Reading side-chain replacements in a nanobody against a PTS subunit IIA

The target is subunit IIA of a Collinsella PTS lactose/cellobiose transporter, possibly one domain of it: MDKRAQRCLVALAQQQKGYCTMTPDEELQVFKLISTAGTAKSAYMEAIKHAKDGRADKSPALIADGDANFLESHDVHLEMISSAAQGVNAPASLIQVHAEDQLMATEVTKAFARELVDLYRMIDAMQNRIDELEKKVNAA

The starting binder is a nanobody (VHH): EVQLQASGGGLVQAGGSLRLSCAASRSLLDLLMNGWYRQAPGKQRELVASILITGRTYYPDSVKGRFAISRDNAENTVYLQMNSLKPEDTAVYYCNTATWDFLVFWGQGTQVTVSS

Computed backbone of the complex, before any changes:
């Protein structure tokens, strides 16, 4: 995230007028959403990193952990939507908007995690074949 | 990546106080939020305190007025001051942090036991 954008978000939240009117229940939902969606994103990113580093066998458990946390984040998100549908009419705060955009970023990360892990597995297989061929050429 | 080291747990009598520490491996100024969670045996992990980079804090009703979260930017450490402790506060306590792009990192747990 751009450092300028970070400073802008902090300044707006500190003013609290019209942008930061959250109830305690809404604050809890935002923190739960950040925690669960962010844990999912971290797990997906770690799965990709392990695959990149030649440890793709560790990636499926991390993707499963990501999926479990992502499902939990969706349960929290549904509660937030349900509250809005019942006529809770406070304007969304900037931190709620940020949590929403990061939930979408996590969903994108989820969508690519399996594909990138599969890609790195294919690259490893190709590298192994190249290594075997080079051994045969150098032994000849 | 952010590494977190939670410490300060222990055994305390009901009505007592305890301060937990969560040392971060990078500047707290680079982190969006920090939180303290707890998990009692057979229960789900629950949030007990959080603090945003702006300094705004949140507490659920079960601990409001008894627990206080704070940040020490010079020490890169987040604290949880727990006062008027009850046996119901017995749990393993975990700290976490979120970066601005929603990467969340968890510390190891520290046991808090409150005896009658």
């Amino acid at each position: 995230m751009d450092k300028r954008a970070q400073r802008c978000l902090v300044a707006l939240a500190q003013q609290q007028k019209g942008y930061c009117t959250m109830t305690p229940d809404e604050e809890l939902q935002v923190f739960k959403l950040i925690s669960t969606a962010g844990t999912a994103k971290s797990a997906y990113m770690e799965a990709i990193k392990h695959a990149k580093d030649g440890r793709a066998d560790k990636s499926p458990a991390l993707i499963a952990d990501g999926d479990a946390n992502f499902l939990e984040s969706h349960d929290v998100h549904l509660e937030m939507i349900s509250s809005a549908a019942q006529g809770v009419n406070a304007p969304a705060s900037l931190i709620q908007v940020h949590a929403e955009d990061q939930l979408m970023a996590t969903e994108v990360t989820k969508a690519f995690a399996r594909e990138l892990v599969d890609l790195y597995r294919m690259i490893d297989a190709m590298q192994n074949r190249i290594d075997e061929l080079e051994k045969k050429v150098n032994a000849a | 990546e952010v590494q977190l080291q939670a410490s300060g747990g222990g055994l305390v009598q009901a009505g007592g106080s305890l301060r937990l520490s969560c040392a971060a491996s990078r500047s707290l100024l680079d982190l969006l939020m920090n939180g303290w969670y707890r998990q009692a045996p057979g229960k789900q992990r629950e949030l007990v305190a959080s603090i945003l980079i702006t300094g705004r804090t949140y507490y659920p009703d079960s601990v409001k007025g008894r627990f206080a979260i704070s940040r020490d930017n010079a020490e890169n450490t987040v604290y949880l001051q727990m006062n008027s402790l009850k046996p119901e506060d017995t749990a393993v306590y975990y700290c976490n942090t979120a970066t601005w792009d929603f990467l969340v990192f968890w510390g190891q747990g520290t046991q808090v036991t409150v005896s009658s």

The site is a largely helical surface that includes target residues Glu27 to Met45 and Ile95 to Leu103. Numbering runs sequentially along each chain, not by an antibody scheme. All structures and effects on binding here are computed, and none has been tested experimentally. Each mutant carries one replacement in the binder and is compared with the parent sequence, the best design up to that point.

Problem: Is Val104 to Tyr, in CDR3, tolerated without loss of affinity?

Solution: No, predicted affinity falls. Val104 rests against target Gly38, and its backbone hydrogen-bonds to target Ser42. The mutant cannot be placed reliably, so its contacts are unknown. A glycine lets a neighbour come close to the helix, and tyrosine may be too large for that gap.

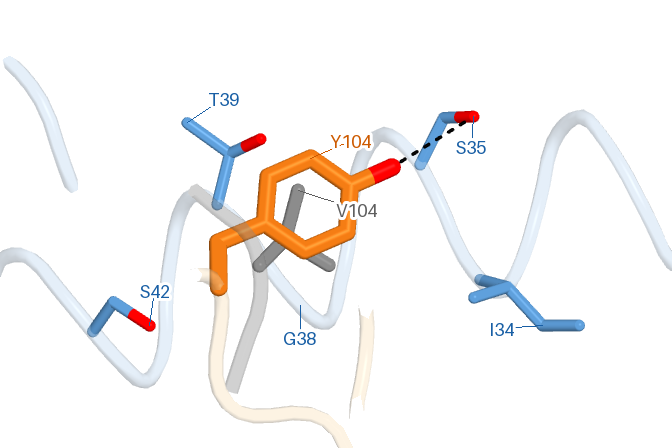
Val104 to Tyr near target Gly38 and Ser42, with the old side chain gray, the new one orange and target residues blue. Here and below, any dashes link polar atoms that lie close in one sampled model; the discussion ignores those that don't recur across predictions.

Problem: How would you characterise the impact of Leu103 to Ser, in CDR3, on the bound state?

Solution: The bound state is predicted to be destabilised. Leu103 lies against target Lys41, whose long carbon stem can serve as a nonpolar surface. Short, polar serine probably cannot cover it, although the mutant's pose is too uncertain to confirm this.

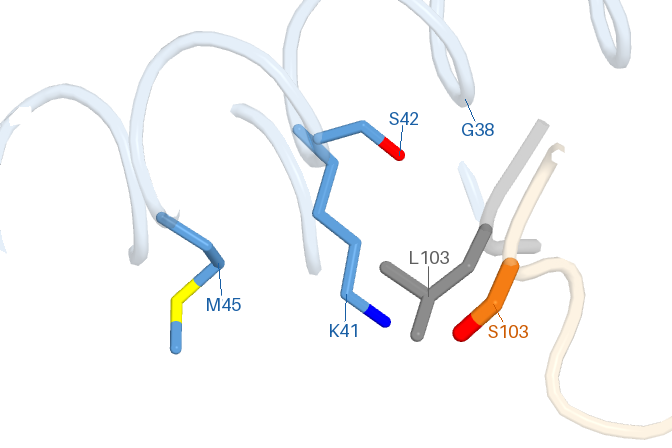
Leu103 to Ser, with target Lys41, Ser42 and Met45.

Problem: Would ordering Arg56 to Gly, in CDR2, give me a better binder than I have now?

Solution: Yes, a better binder is predicted. Glycine gives up a salt bridge to target Glu27 and hardly reaches that residue. However, binder Leu52 now meets target Glu27 and Val30, and binder Leu32 meets target His98. Exposed salt bridges are often worth little, and removing the arginine may let the loops settle closer. This mutant becomes the parent sequence.

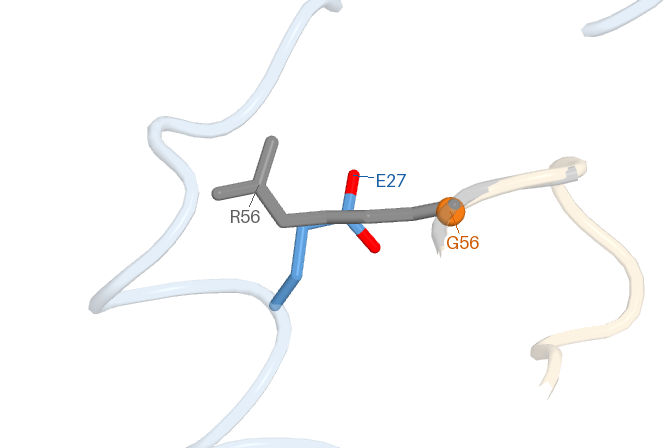
Arg56 to Gly beside target Glu27, with the old binder laid onto the new pose.

Problem: I only have budget for variants that improve binding. Does Ser50 to Thr, in CDR2, qualify?

Solution: It doesn't; predicted binding is about flat. Both residues touch target Phe31, and threonine's extra methyl group seems to fit without adding anything useful. Ser50 stays.

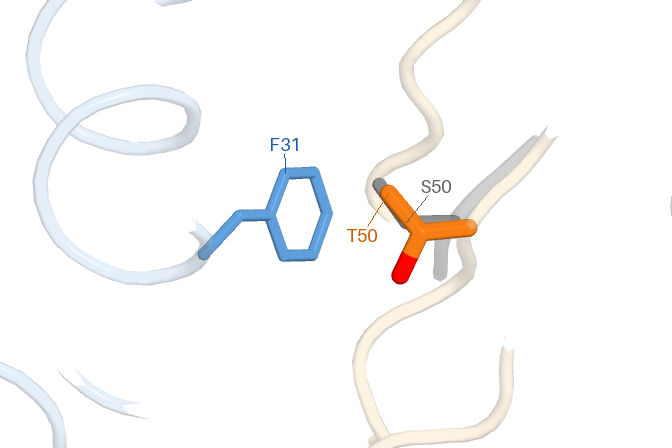
Ser50 to Thr beside target Phe31.

Problem: Weaker or stronger: the binder with Trp100 to Met, in CDR3?

Solution: Neither, by prediction. Methionine loses the tryptophan's packing against target His98 but keeps the backbone hydrogen bond to it. This suggests that the main chain matters more here than the large ring. Trp100 stays.

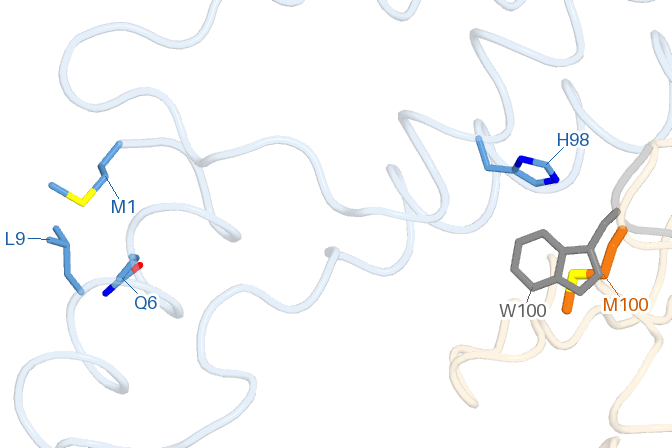
Trp100 to Met, with target Met1, Gln6, Leu9 and His98.

Problem: Is Phe102 to Leu, in CDR3, tolerated without loss of affinity?

Solution: Yes, with predicted affinity essentially unchanged. Phe102 sits between target helices, touching Ile34, Ala37, Gly38, Ala99 and Gln102. Leucine keeps all but Ala99, so this mostly nonpolar hollow does not appear to need an aromatic ring. The parent sequence stands.

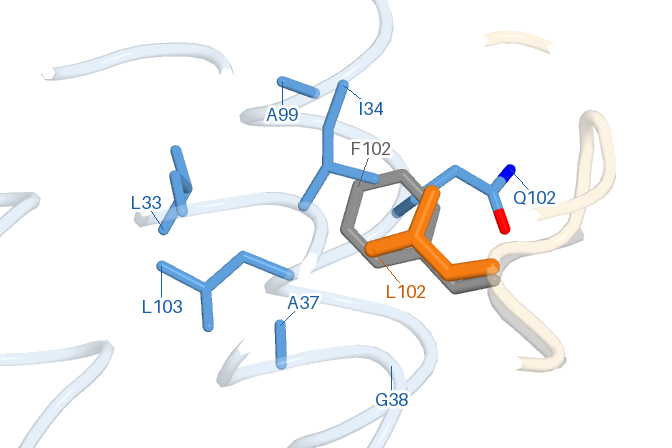
Phe102 to Leu among target Ile34, Ala37, Gly38, Ala99 and Gln102.

Problem: What is the impact of Phe102 to Met on the bound state?

Solution: The modelled bound state is stabilised. Methionine touches target Ile34, Ala37 and Gln102, giving up Gly38 and Ala99, so added contact does not explain the gain. Its flexible, unbranched chain may fit the hollow more comfortably than phenylalanine or leucine. Met102 joins the parent sequence.

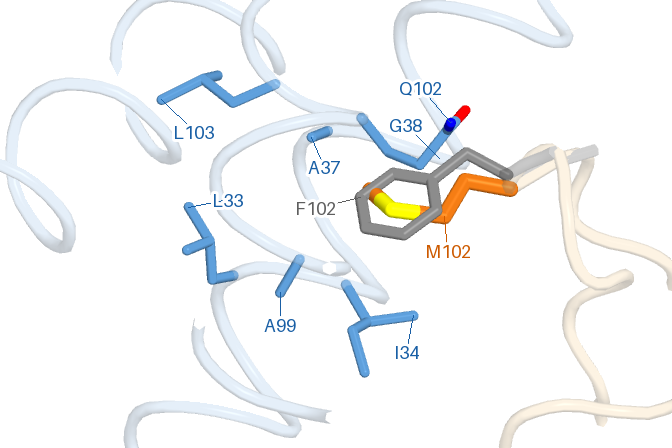
Phe102 to Met among target Ile34, Ala37, Gly38, Ala99 and Gln102.

Problem: Would ordering Met33 to Trp, in CDR1, give me a better binder?

Solution: No, a much worse one is predicted. Met33 fits against target Phe31, Ile34 and Ser35, whereas the mutant yields no trustworthy arrangement of the complex. Tryptophan is also hydrophobic, but its broad, rigid rings probably cannot fit where methionine does.

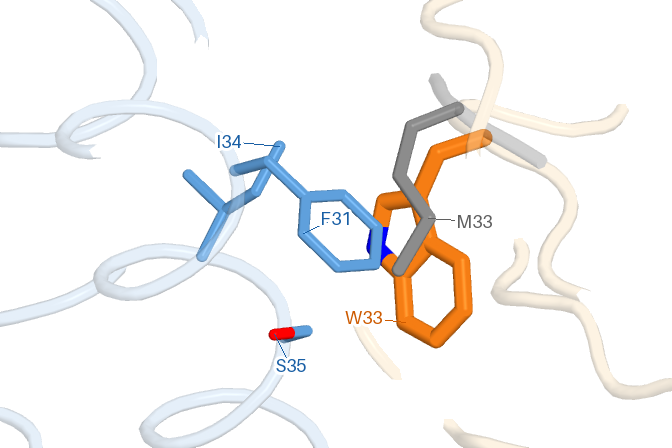
Met33 to Trp, with target Phe31, Ile34 and Ser35.

Problem: If I can pay only for improvements, does Ser50 to Gly qualify?

Solution: It doesn't; computed binding stays about level. Glycine nearly loses touch with target Phe31, and binder framework residue Tyr37 loses its contact with that ring too. With glycine, serine and threonine performing alike, the side chain here seems to contribute little. Ser50 again stays.

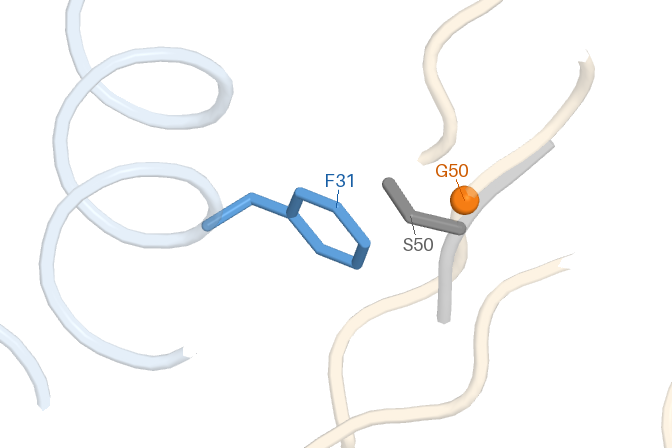
Ser50 to Gly beside target Phe31.

Problem: Weaker or stronger: the binder with Met102 to Gln?

Solution: Weaker, in the prediction. Glutamine still touches target Ile34 and Gln102 but loses Ala37, while binder Val104 picks up target Ser35. Glutamine is close to methionine in length, so the likely cost is placing a polar amide in nonpolar surroundings.

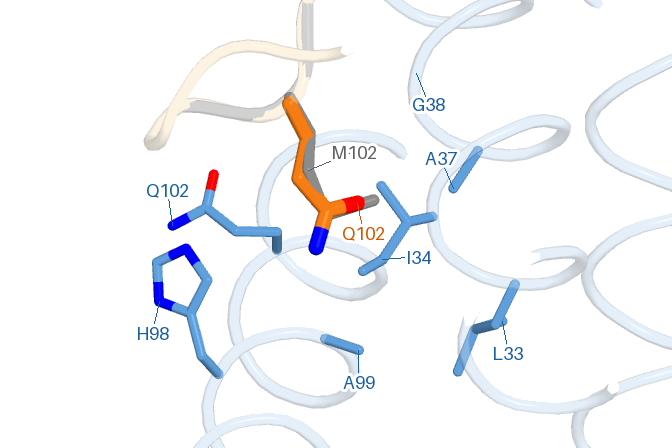
Met102 to Gln, with target Ile34, Ala37 and Gln102.

Problem: Is Ala98 to Asn, in CDR3, tolerated without loss of affinity?

Solution: Yes, and predicted affinity even improves. Alanine only grazes target Ile34, whereas the longer asparagine rests against it, perhaps filling a gap. Binder Leu103 also gains target Ser42. Other contacts disappear: binder Tyr37 with target Phe31, binder Met102 with target Ala37, and binder Val104 with target Gly38. The benefit may therefore involve a resettling of the loop. Asn98 is carried forward.

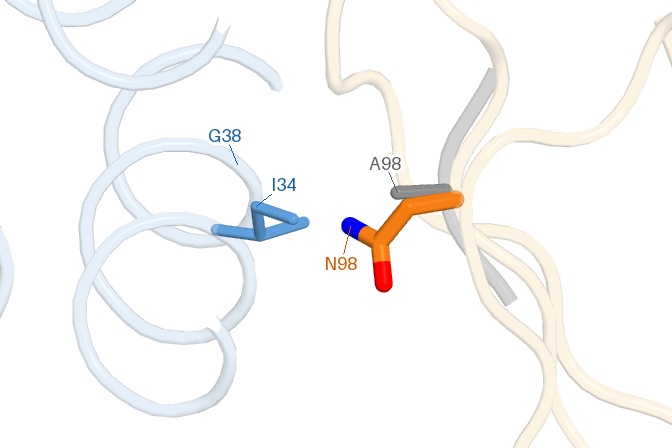
Ala98 to Asn, with target Ile34 and Gly38.

Problem: How would you characterise the impact of Leu103 to Gln on the bound state?

Solution: The bound state is predicted to be strongly destabilised. Leucine covers target Lys41 and Ser42, while glutamine leaves Lys41 and only brushes Ser42. Binder Asn98 gains a hydrogen bond to the backbone of target Ile34, and binder Val104 regains target Gly38, but these do not compensate. Together with the serine mutant, this points to a need for nonpolar bulk.

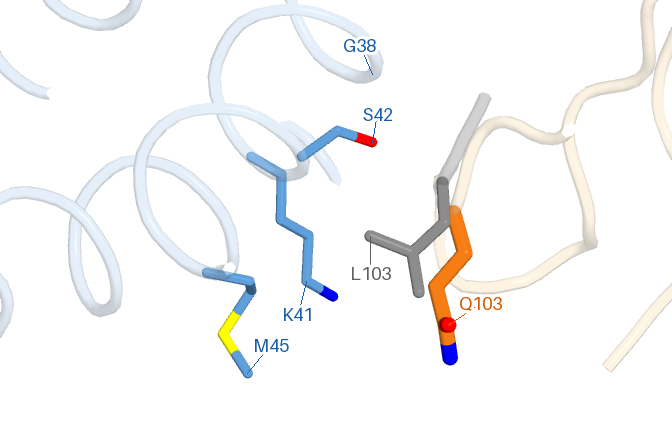
Leu103 to Gln, with target Lys41, Ser42 and Met45.

Problem: With Asn98 now in the binder, would ordering Met102 to Gln give me a better design?

Solution: No, a far worse binder is predicted. Methionine here contacts target Ile34, Ala99 and Gln102. Glutamine leaves Ile34 and Ala99, lies against target Lys41 and Gln102, and hydrogen-bonds to target Thr106 and the Gln102 backbone. Binder Trp100 switches its backbone hydrogen bond from target His98 to Gln102, while binder Leu52 and Leu103 lose target Ile95 and Lys41, respectively. The amide seems to find polar partners at the expense of the surrounding fit.

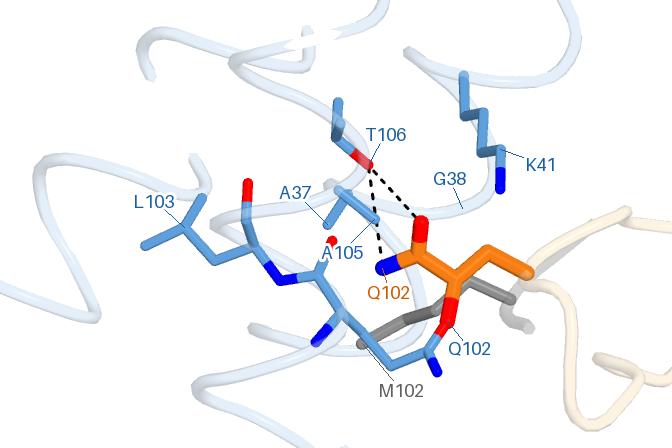
Met102 to Gln, with target Lys41, Gln102 and Thr106.

Problem: My budget covers only variants that improve binding. Does Tyr58 to Val, in CDR2, qualify?

Solution: It qualifies; predicted binding goes up. In the parent sequence, tyrosine touches target Leu28, while valine reaches both Leu28 and Phe31. A compact, branched hydrophobic group plausibly nestles into this greasy patch better than a long ring does. Val58 enters the parent sequence.

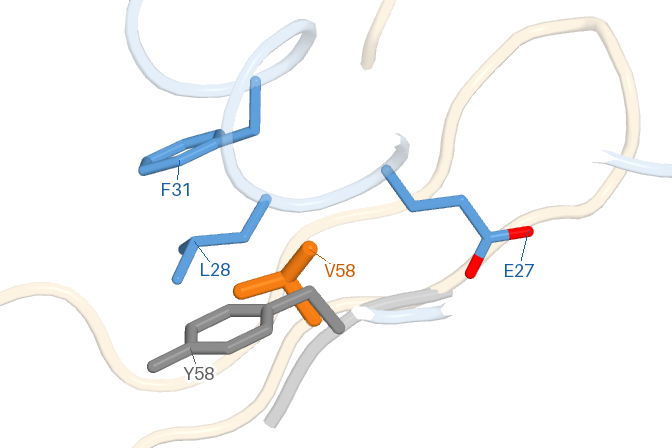
Tyr58 to Val, with target Glu27, Leu28 and Phe31.

Problem: Weaker or stronger: the binder with Thr57 to Glu, in CDR2?

Solution: Neither, according to the prediction. Both side chains make only marginal contact with target Glu27. The added negative charge is probably too far away, or too exposed to water, for repulsion to matter. Thr57 stays.

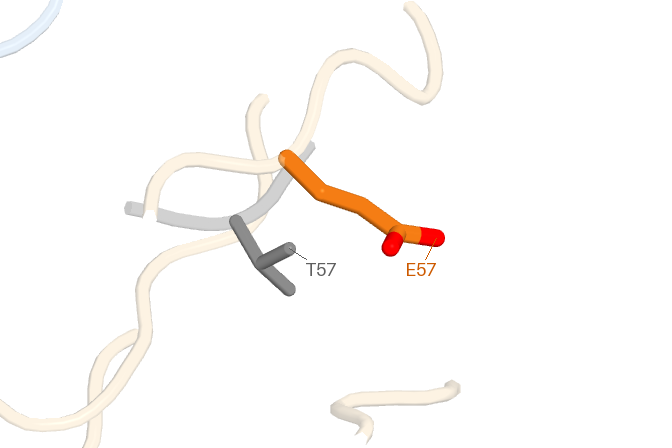
Thr57 to Glu, with no target residue close enough to be drawn.

Problem: Is Met102 to Phe, which restores the starting residue, tolerated without loss of affinity?

Solution: No, predicted affinity drops. Phenylalanine keeps target Ile34, Ala99 and Gln102 and adds Ala37 and Gly38, but binder Leu103 loses target Ser42. The rigid ring may nudge its neighbour out of place. As in the earlier comparison of these residues, touching more of the target does not mean a better fit.

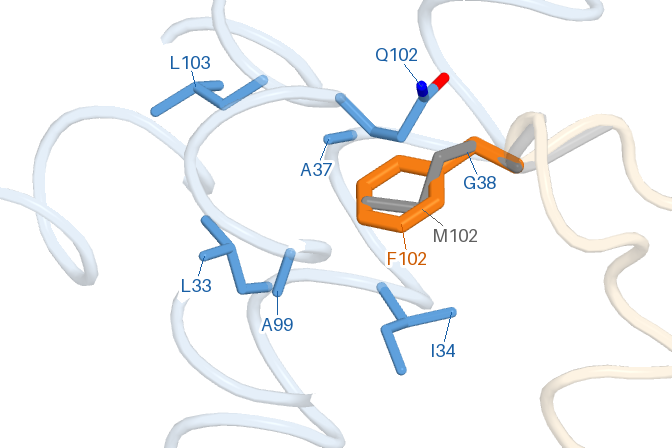
Met102 to Phe among target Ile34, Ala37, Gly38, Ala99 and Gln102.

Problem: What is the impact of Met102 to Ser on the bound state?

Solution: The modelled bound state is greatly destabilised. Serine loses target Ile34 and Ala99, instead forming hydrogen bonds with target Gln102 and the Gly38 backbone. Binder Asn98 and Trp100 gain hydrogen bonds too, while binder Leu103 loses target Ser42. As with glutamine, new polar contacts apparently cannot make up for leaving the nonpolar hollow unfilled.

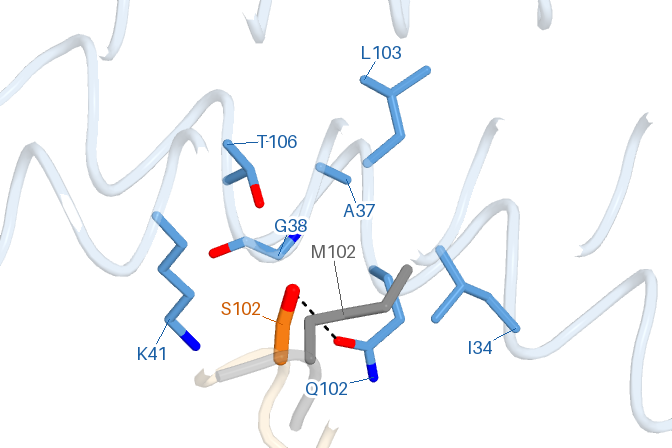
Met102 to Ser, with target Ile34, Gly38 and Gln102.

The best design overall combines Arg56 to Gly, Tyr58 to Val, Ala98 to Asn and Phe102 to Met. It is predicted to bind far better than the starting nanobody, with a confidently modelled interface.

Its sequence is: EVQLQASGGGLVQAGGSLRLSCAASRSLLDLLMNGWYRQAPGKQRELVASILITGGTVYPDSVKGRFAISRDNAENTVYLQMNSLKPEDTAVYYCNTNTWDMLVFWGQGTQVTVSS

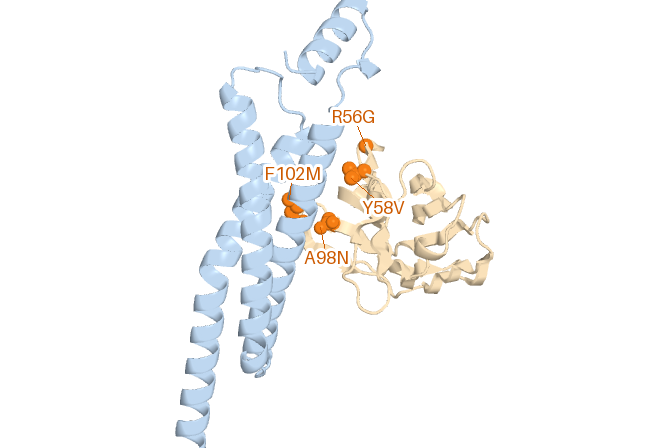
The final complex, with the target pale blue, the binder pale orange and side chains that differ from the start as orange spheres.

For this target, the predictions favor well-fitted nonpolar side chains of moderate size. At binder position 102, flexible methionine best suits the hollow formed by target Ile34, Ala99 and Gln102, and leucine at 103 is favored over target Lys41 and Ser42. Binder Met33 and Val58 cover the patch around target Phe31, and binder Asn98 adds contact with target Ile34. Binder Leu32 and Leu52, which were never varied, reach target Ile95. Backbone hydrogen bonds from binder Trp100, Asp101 and Val104 to target His98, Lys41 and Ser42 complete the CDR3 interface.

Glycine is favored over arginine at binder position 56 despite the lost salt bridge, while positions 50, 57 and 100 appear indifferent to the replacements tried. The predictions argue against large aromatic rings at binder positions 33, 58 and 104, and against polar side chains at 102 and 103, even when they bring new hydrogen bonds.